Designing a minibinder for a Cloeon dipterum peptidase A1 domain-containing protein

The target is a peptidase A1 domain-containing protein from Cloeon dipterum.

Target sequence: MSHKFWPFWHSHKEMDRSRSTQDLVRCSPNNHNAPYVGGMFNKSSCYVHPGYVHRNIGTTSFGTGYFVQENNQPVYEHREYYFLVGGDVSFRPFMQVAENLRFKVGCTKQNRPIYIGTMAINGQELSGPVVDGTCFVNYNGAVYFDKYNYKILALNEG

Starting binder: MIIVPPFTVDDKEYLMILEDDGRVYIYEIDGDDPEQTEYDLDDNDGDLDPDVVEYFAEYIADILSYL

In silico complex, binder last:
Amino acid sequence: MSHKFWPFWHSHKEMDRSRSTQDLVRCSPNNHNAPYVGGMFNKSSCYVHPGYVHRNIGTTSFGTGYFVQENNQPVYEHREYYFLVGGDVSFRPFMQVAENLRFKVGCTKQNRPIYIGTMAINGQELSGPVVDGTCFVNYNGAVYFDKYNYKILALNEG
Amino acid sequence: MIIVPPFTVDDKEYLMILEDDGRVYIYEIDGDDPEQTEYDLDDNDGDLDPDVVEYFAEYIADILSYL
Repeated sequence: MSHKFWPFWHSHKEMDRSRSTQDLVRCSPNNHNAPYVGGMFNKSSCYVHPGYVHRNIGTTSFGTGYFVQENNQPVYEHREYYFLVGGDVSFRPFMQVAENLRFKVGCTKQNRPIYIGTMAINGQELSGPVVDGTCFVNYNGAVYFDKYNYKILALNEG
Repeated sequence: MIIVPPFTVDDKEYLMILEDDGRVYIYEIDGDDPEQTEYDLDDNDGDLDPDVVEYFAEYIADILSYL
């Protein structure tokens, strides 16, 4: 079932795995093996850094989360990460989304908004932060970026 | 723990956290390297902008209807 308008972050540890996976936002709706949008929360800075988490094949469990920090450094998180849940949202080409429809997860230290984007890497859509029009993704410890051909998570009008 | 995405009023940014014990905290976020101000949604003595209180209260209601 779809959530109302806005998604929220729910901790991995507290999620009811048997029911809650149906409402998790995925990096691609067209691939049932696609990873889920993930978040890493830094309590001292009070905002969430987006990334992704794979489901372990053949199970309801999840593996390591892959994230990008403010300084474009790749980070792994094994346990203390969050899933994006619910909402009336979709990933749409960046150029098609007005700024007020982009789902904002925080700001940089220079007060620049942070959004969530996806890039296709090796046939997979993977998510990461969007800052100043650039999408960044941690793929196996290497940070990829794209300025032009990424999708951004947007609120559906409606 | 549940984290609600930021809400901006009058150039101030707020983030809400619903803790596992059921308590709700709202943090005023300032990008100029300040201490982040913490509010208790139910016990803020009117220090918090009513629009912020209403926004997050409605958000909580939506979350609870989901869970």

Every structure and binding outcome here is a computational prediction, not a measurement.

1. What happens with threonine in place of the binder's Val4 and tyrosine in place of Asp62? Predicted affinity is far higher, and this variant becomes the incumbent, the design that further changes build on. Position 4 makes no steady contact either way. On the helix, Asp62 only grazed the target, whereas Tyr62 lies against target Phe5 and Phe8 and hydrogen-bonds to the Gly87 backbone. An aromatic ring among aromatic neighbours is the likelier source of the gain.

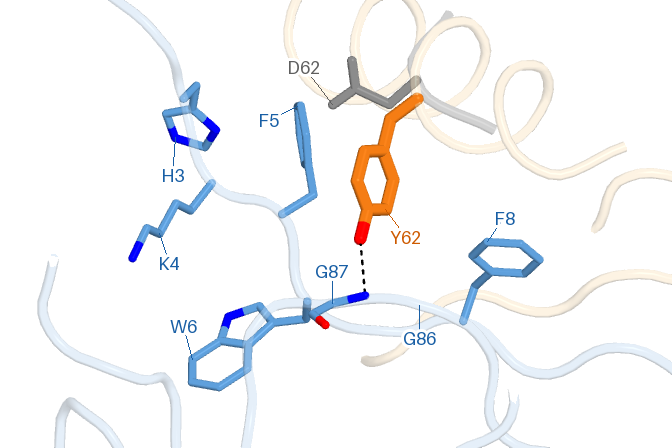
Tyrosine in place of Asp62 near target Phe5, Phe8 and Gly87, with the old side chain gray, the new one orange and target residues blue. In every panel, a dashed line is a polar contact in that particular model; some don't hold up in repeat predictions, and the text doesn't count them.

2. How does isoleucine in place of Pro6 fare, with arginine in place of Tyr55, Tyr62 and Tyr66? The variant is predicted to bind worse. The pose shifts, and the arginines largely give up the tyrosines' packing on target Phe5 and Phe8, though Arg66 reaches Phe5 and forms a salt bridge with target Asp88. Ile6 keeps most of the proline's contacts. Charged side chains probably suit this aromatic patch poorly.

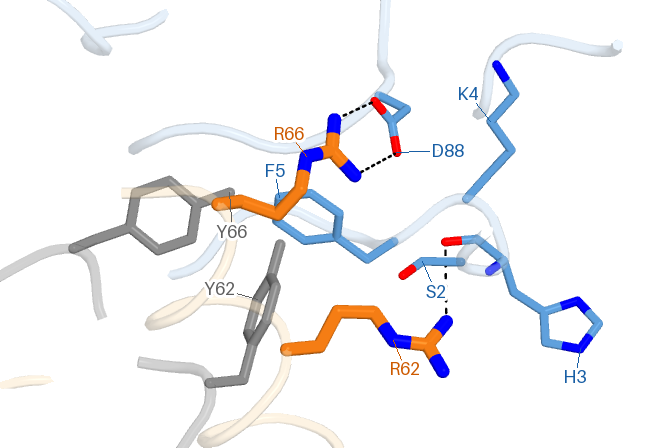
Arginine in place of Tyr62 and Tyr66 near target Phe5 and Asp88, with the old binder laid onto the new pose.

3. What about leucine in place of Ile2 and threonine in place of Tyr66? This variant ranks lower. Leu2 still rests on target Phe8 and His10. Thr66 keeps Phe8 but loses the tyrosine's contacts with target Asp23, Val85 and Gly86, suggesting it is too short to span that surface.

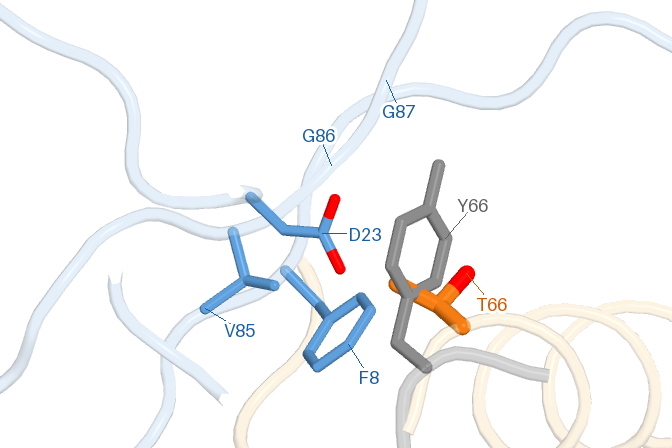
Threonine in place of Tyr66 near target Phe8, Asp23 and Val85.

4. What comes of glutamine in place of Ile2, alanine in place of Pro5, leucine in place of Pro6 and histidine in place of Glu58? Together they are predicted to diminish binding sharply. No reliable pose emerges, so any explanation is tentative. The prolines had rested on target residues including Trp6, Phe103 and Val105, and their rigid rings may hold the binder's N-terminal segment in shape.

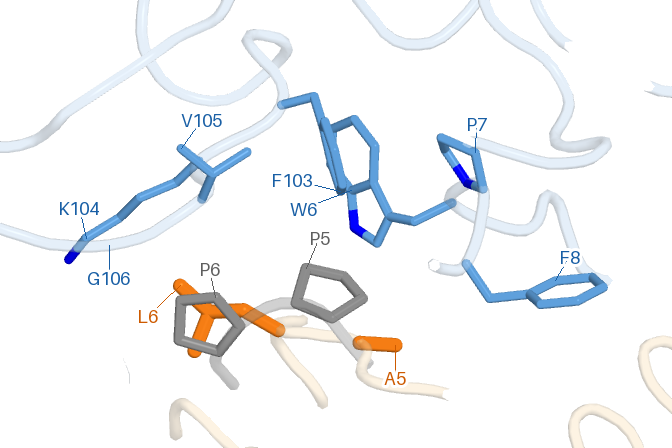
Alanine in place of Pro5 and leucine in place of Pro6 near target Trp6, Phe103 and Val105.

5. Does leucine in place of both Ile29 and Glu58 make a difference? Predicted affinity is about the same, and the incumbent stays. Strand residue 29 still touches target Cys46 and Tyr47, and helix residue 58 still touches target Phe5, so leucine appears to preserve the packing without adding to it.

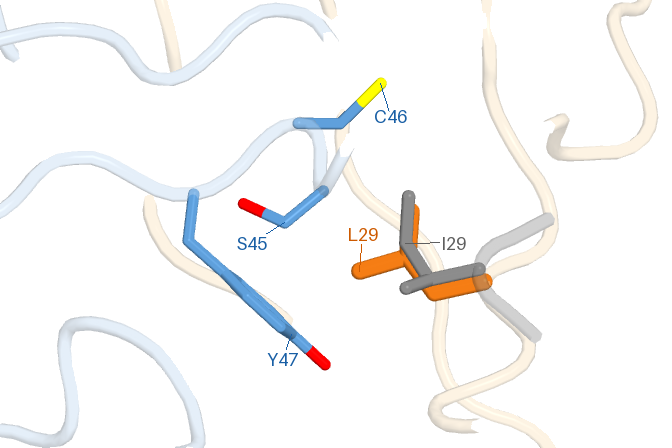
Leucine in place of Ile29 near target Cys46 and Tyr47.

6. What follows from valine in place of Met1, methionine in place of Ile2, serine in place of Ile3 and tyrosine in place of Pro5? The variant is far inferior by the score, and its placement is uncertain. In the incumbent, Met1 and Ile3 pair their backbones with target Ser11 and Trp9, while their side chains cover target Tyr82. Serine removes hydrophobic bulk there, but no single change can be blamed.

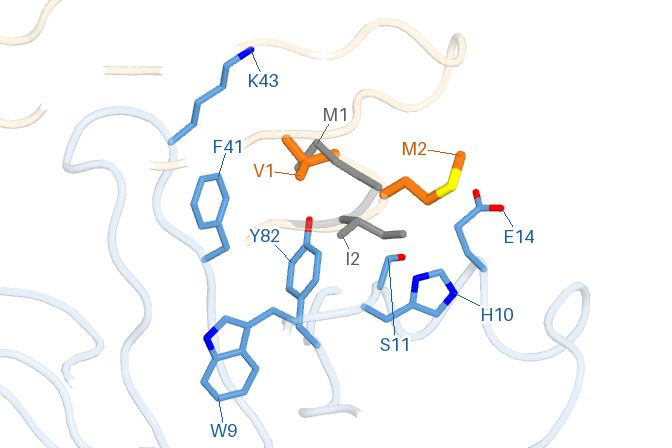
Valine in place of Met1 and methionine in place of Ile2 near target His10, Ser11 and Tyr82.

7. What is the effect of valine in place of Ile2 and Phe7, tyrosine in place of Leu15 and leucine in place of Pro34? The set is predicted to boost binding, and all of it carries into the new incumbent. Val2 keeps target Phe8 and His10, while Val7 only brushes target Trp6. Strand residue 15 moves from target Cys46 to Phe41, and Leu34, in a loop, gains packing on target Lys109. The binder's Tyr27 and Gln36 also engage target Lys43. This new packing may explain the gain, though no change is isolated.

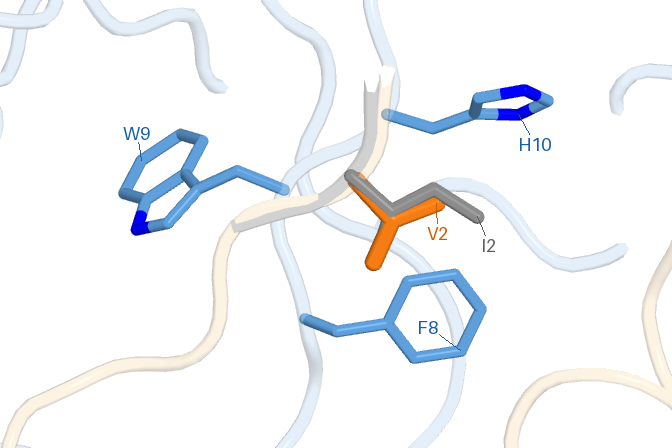
Valine in place of Ile2 near target Phe8 and His10.

8. How does the binder respond to glutamine in place of Met1 and Glu58, leucine in place of Tyr59 and threonine in place of Ile63? It ranks far lower. Gln1 keeps the backbone pairing but trades packing on target Tyr82 for a hydrogen bond. Positions 58 and 59 lose their hydrogen bonds to target His3 and the Trp6 backbone, and Thr63 offers target Phe8 a smaller, more polar surface. These losses plausibly add up.

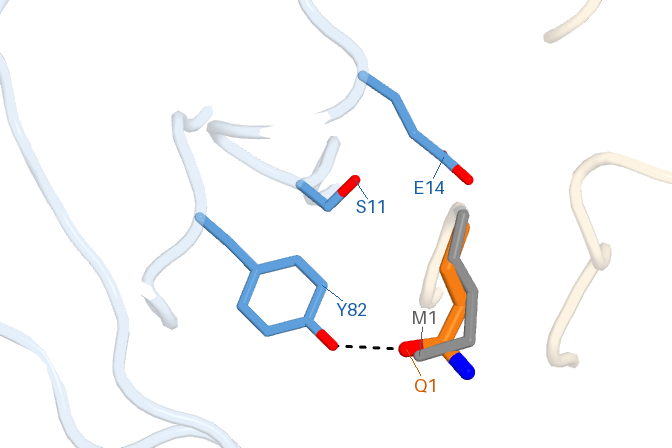
Glutamine in place of Met1 near target Ser11, Glu14 and Tyr82.

9. And leucine in place of Pro5, with aspartate in place of Glu58? Predicted affinity is much lower. Leu5 actually touches more of the target, adding Trp9 and Val105, while the shorter Asp58 loses the hydrogen bond to target His3. Position 58 tolerated leucine earlier, so the lost rigidity of proline is a suspect, but the contacts alone don't explain so large a drop.

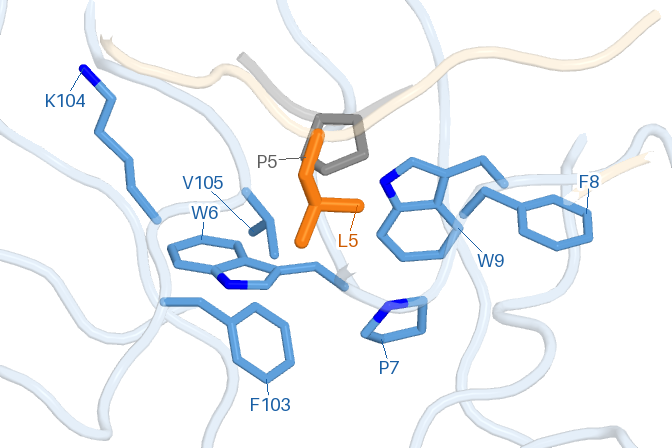
Leucine in place of Pro5 near target Trp6, Trp9, Phe103 and Val105.

10. What results from tyrosine in place of Val2 and Leu67, lysine in place of Asp20 and arginine in place of Tyr66? The variant is predicted to bind worse. Tyr2 keeps the valine's contacts, Lys20 removes a like-charge pairing with target Glu14, and Tyr67 spreads onto target Phe8 and Val85. Arg66 forms a salt bridge with target Asp23 but leaves Val85 and Gly86. Better charge matching may not repay the loss of that ring.

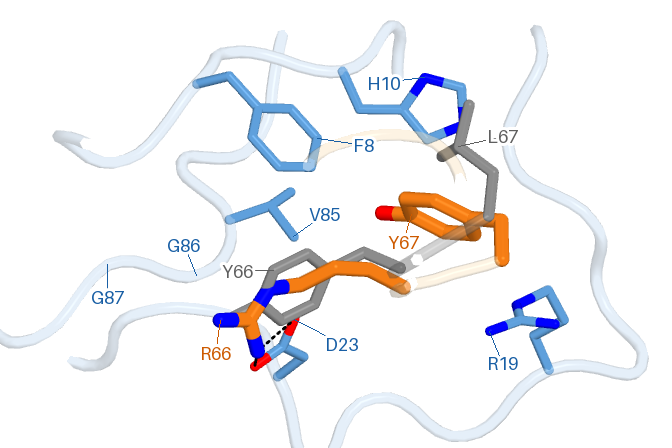
Arginine in place of Tyr66 and tyrosine in place of Leu67 near target Phe8, His10 and Asp23.

11. Where does the design stand with leucine in place of Gln36, arginine in place of Tyr59, glutamate in place of Tyr62 and tyrosine in place of Leu67? It is far inferior by the score. Leu36 loses the hydrogen bond to the target's Lys43 backbone, while Tyr67 gains contacts around target His10. Positions 59 and 62 both leave target Phe5, as do the unchanged Tyr55 and Glu58. The helix's loosened hold on that ring is a likely cause.

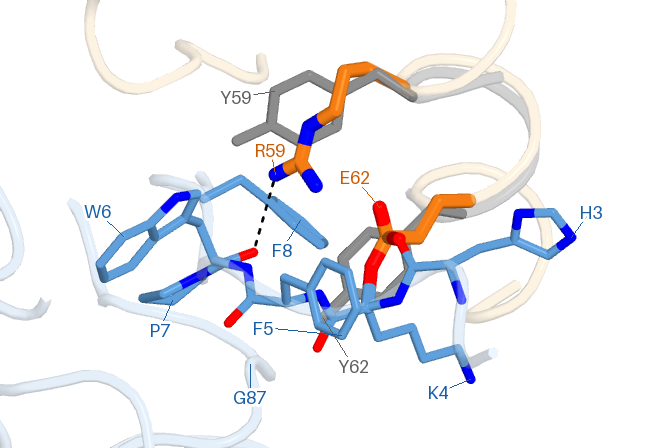
Arginine in place of Tyr59 and glutamate in place of Tyr62 near target Phe5, Trp6 and Phe8.

12. What do glutamate in place of Pro5 and alanine in place of Tyr15 do? They are predicted to diminish binding greatly. Glu5 hydrogen-bonds to target Trp9 but leaves Trp6 and brings a charge among hydrophobic residues. Ala15 is too small to reach target Phe41. Either could be costly.

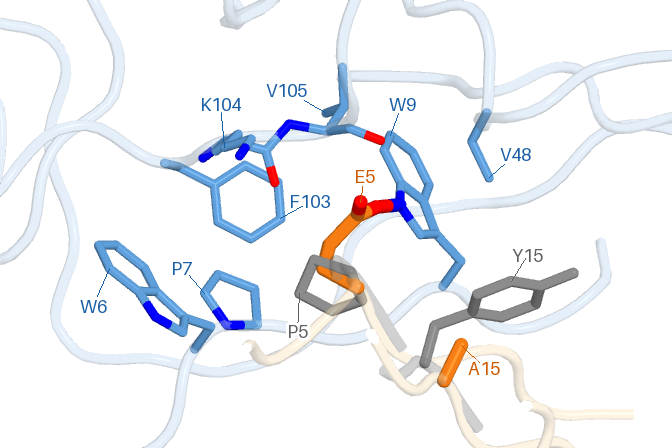
Glutamate in place of Pro5 and alanine in place of Tyr15, with target Trp6, Trp9 and Phe103.

13. How about methionine in place of Glu13, valine in place of Gln36, tryptophan in place of Tyr55 and threonine in place of Leu67? The combination ranks lower. Met13 exchanges a salt bridge with target Lys104 for contact with Cys107, Val36 loses the bond to the target's Lys43 backbone, and Thr67 lets go of target His10. Trp55 still meets target Phe5, so the other changes seem likelier causes.

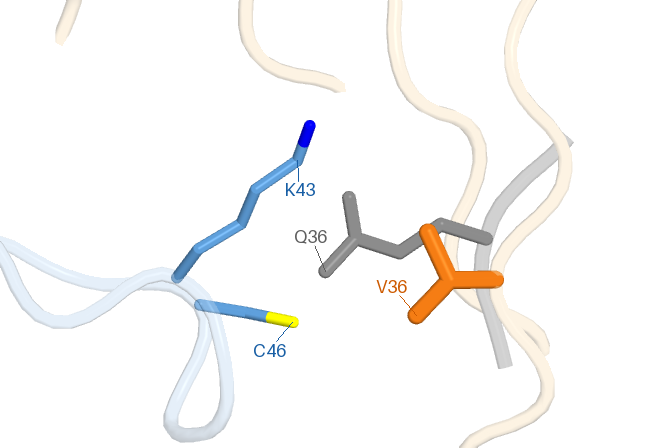
Valine in place of Gln36 near target Lys43 and Cys46.

14. What happens given valine in place of Ile17, glycine in place of Glu58, leucine in place of Tyr59 and phenylalanine in place of Tyr62? Predicted affinity is lower. Leu59 and Phe62 keep their packing but, lacking hydroxyls, lose hydrogen bonds to the target's Trp6 and Gly87 backbones. Val17 falls short of target Phe41, and Gly58 drops the bond to target His3 and may destabilize the helix. The tyrosines possibly offer more than their rings.

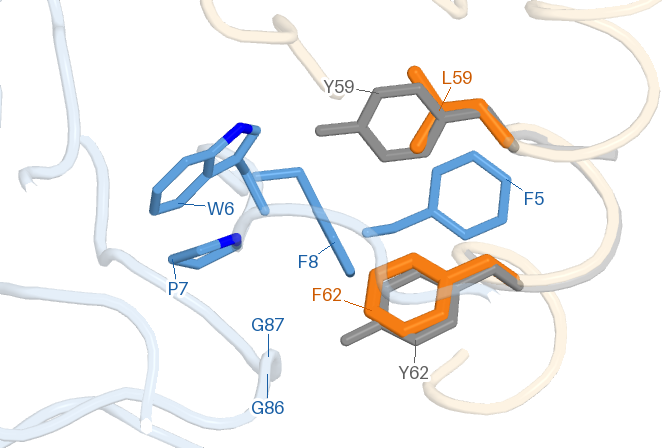
Leucine in place of Tyr59 and phenylalanine in place of Tyr62 near target Phe5, Trp6 and Gly87.

15. What of isoleucine in place of Val2, tryptophan in place of Pro5, tyrosine in place of Glu38 and aspartate in place of Tyr66? The variant is predicted to bind far worse, with no dependable pose to interpret. Isoleucine served at position 2 before, and Glu38 hardly met the target. Tryptophan may crowd the proline's site by target Phe103, and Asp66 could repel target Asp23.

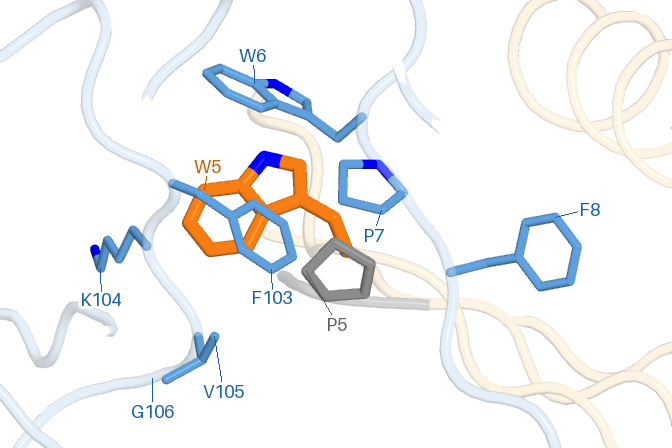
Tryptophan in place of Pro5 near target Trp6 and Phe103.

16. How do tyrosine in place of Met1 and methionine in place of Tyr66 compare with the incumbent? The pair ranks far lower. Tyr1 preserves the backbone pairing with target Ser11 and the packing on Tyr82. Met66 keeps target Phe8 and Asp23 but loses Val85 and Gly86. That loss may contribute, though it hardly accounts for the size of the fall.

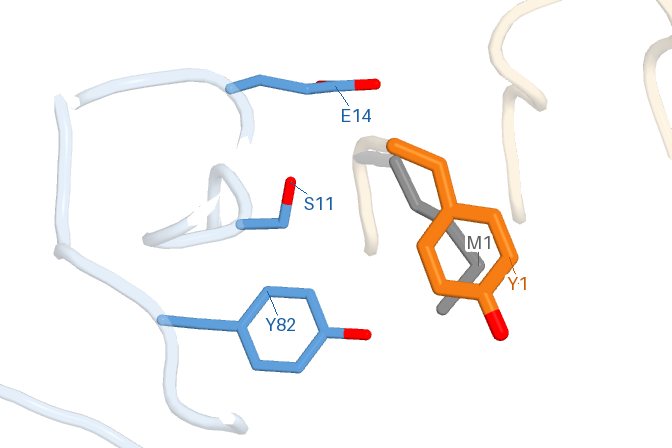
Tyrosine in place of Met1 near target Ser11, Glu14 and Tyr82.

The best design is variant 7, which includes the changes of variant 1. It is predicted to bind far better than the starting binder, with a confidently modelled interface.

Final binder: MVITPPVTVDDKEYYMILEDDGRVYIYEIDGDDLEQTEYDLDDNDGDLDPDVVEYFAEYIAYILSYL

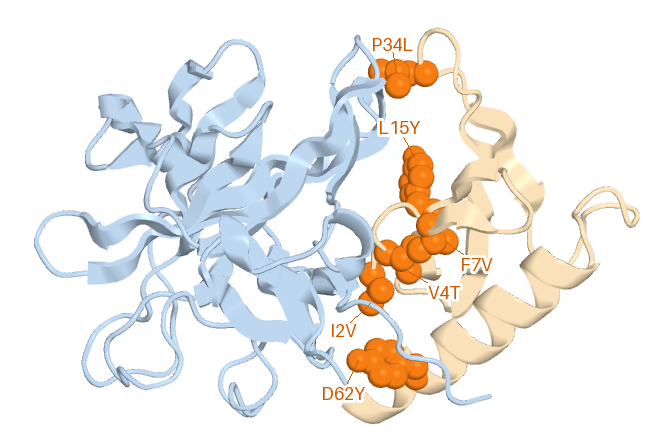
The final complex, with the target pale blue, the binder pale orange and side chains that differ from the start as orange spheres.

For this target, the predictions favor an N-terminal segment that pairs its backbone with target Trp9 and Ser11, with hydrophobic side chains at binder positions 1 to 3 and prolines at 5 and 6. They also favor a helix that covers target Phe5 and Phe8 with tyrosines at 55, 59, 62 and 66, those at 59 and 62 also hydrogen-bonding to the target's backbone. On the binder's strands, the favored design sets Tyr15 and Ile17 against target Phe41, Glu13 against Lys104 and Gln36 against the Lys43 backbone.

The predictions argue against charged or small side chains at the helix tyrosines, and against replacing Met1 or Pro5, since every variant that replaced either ranks far lower. Because changes always came in groups, these preferences for individual positions remain inferences.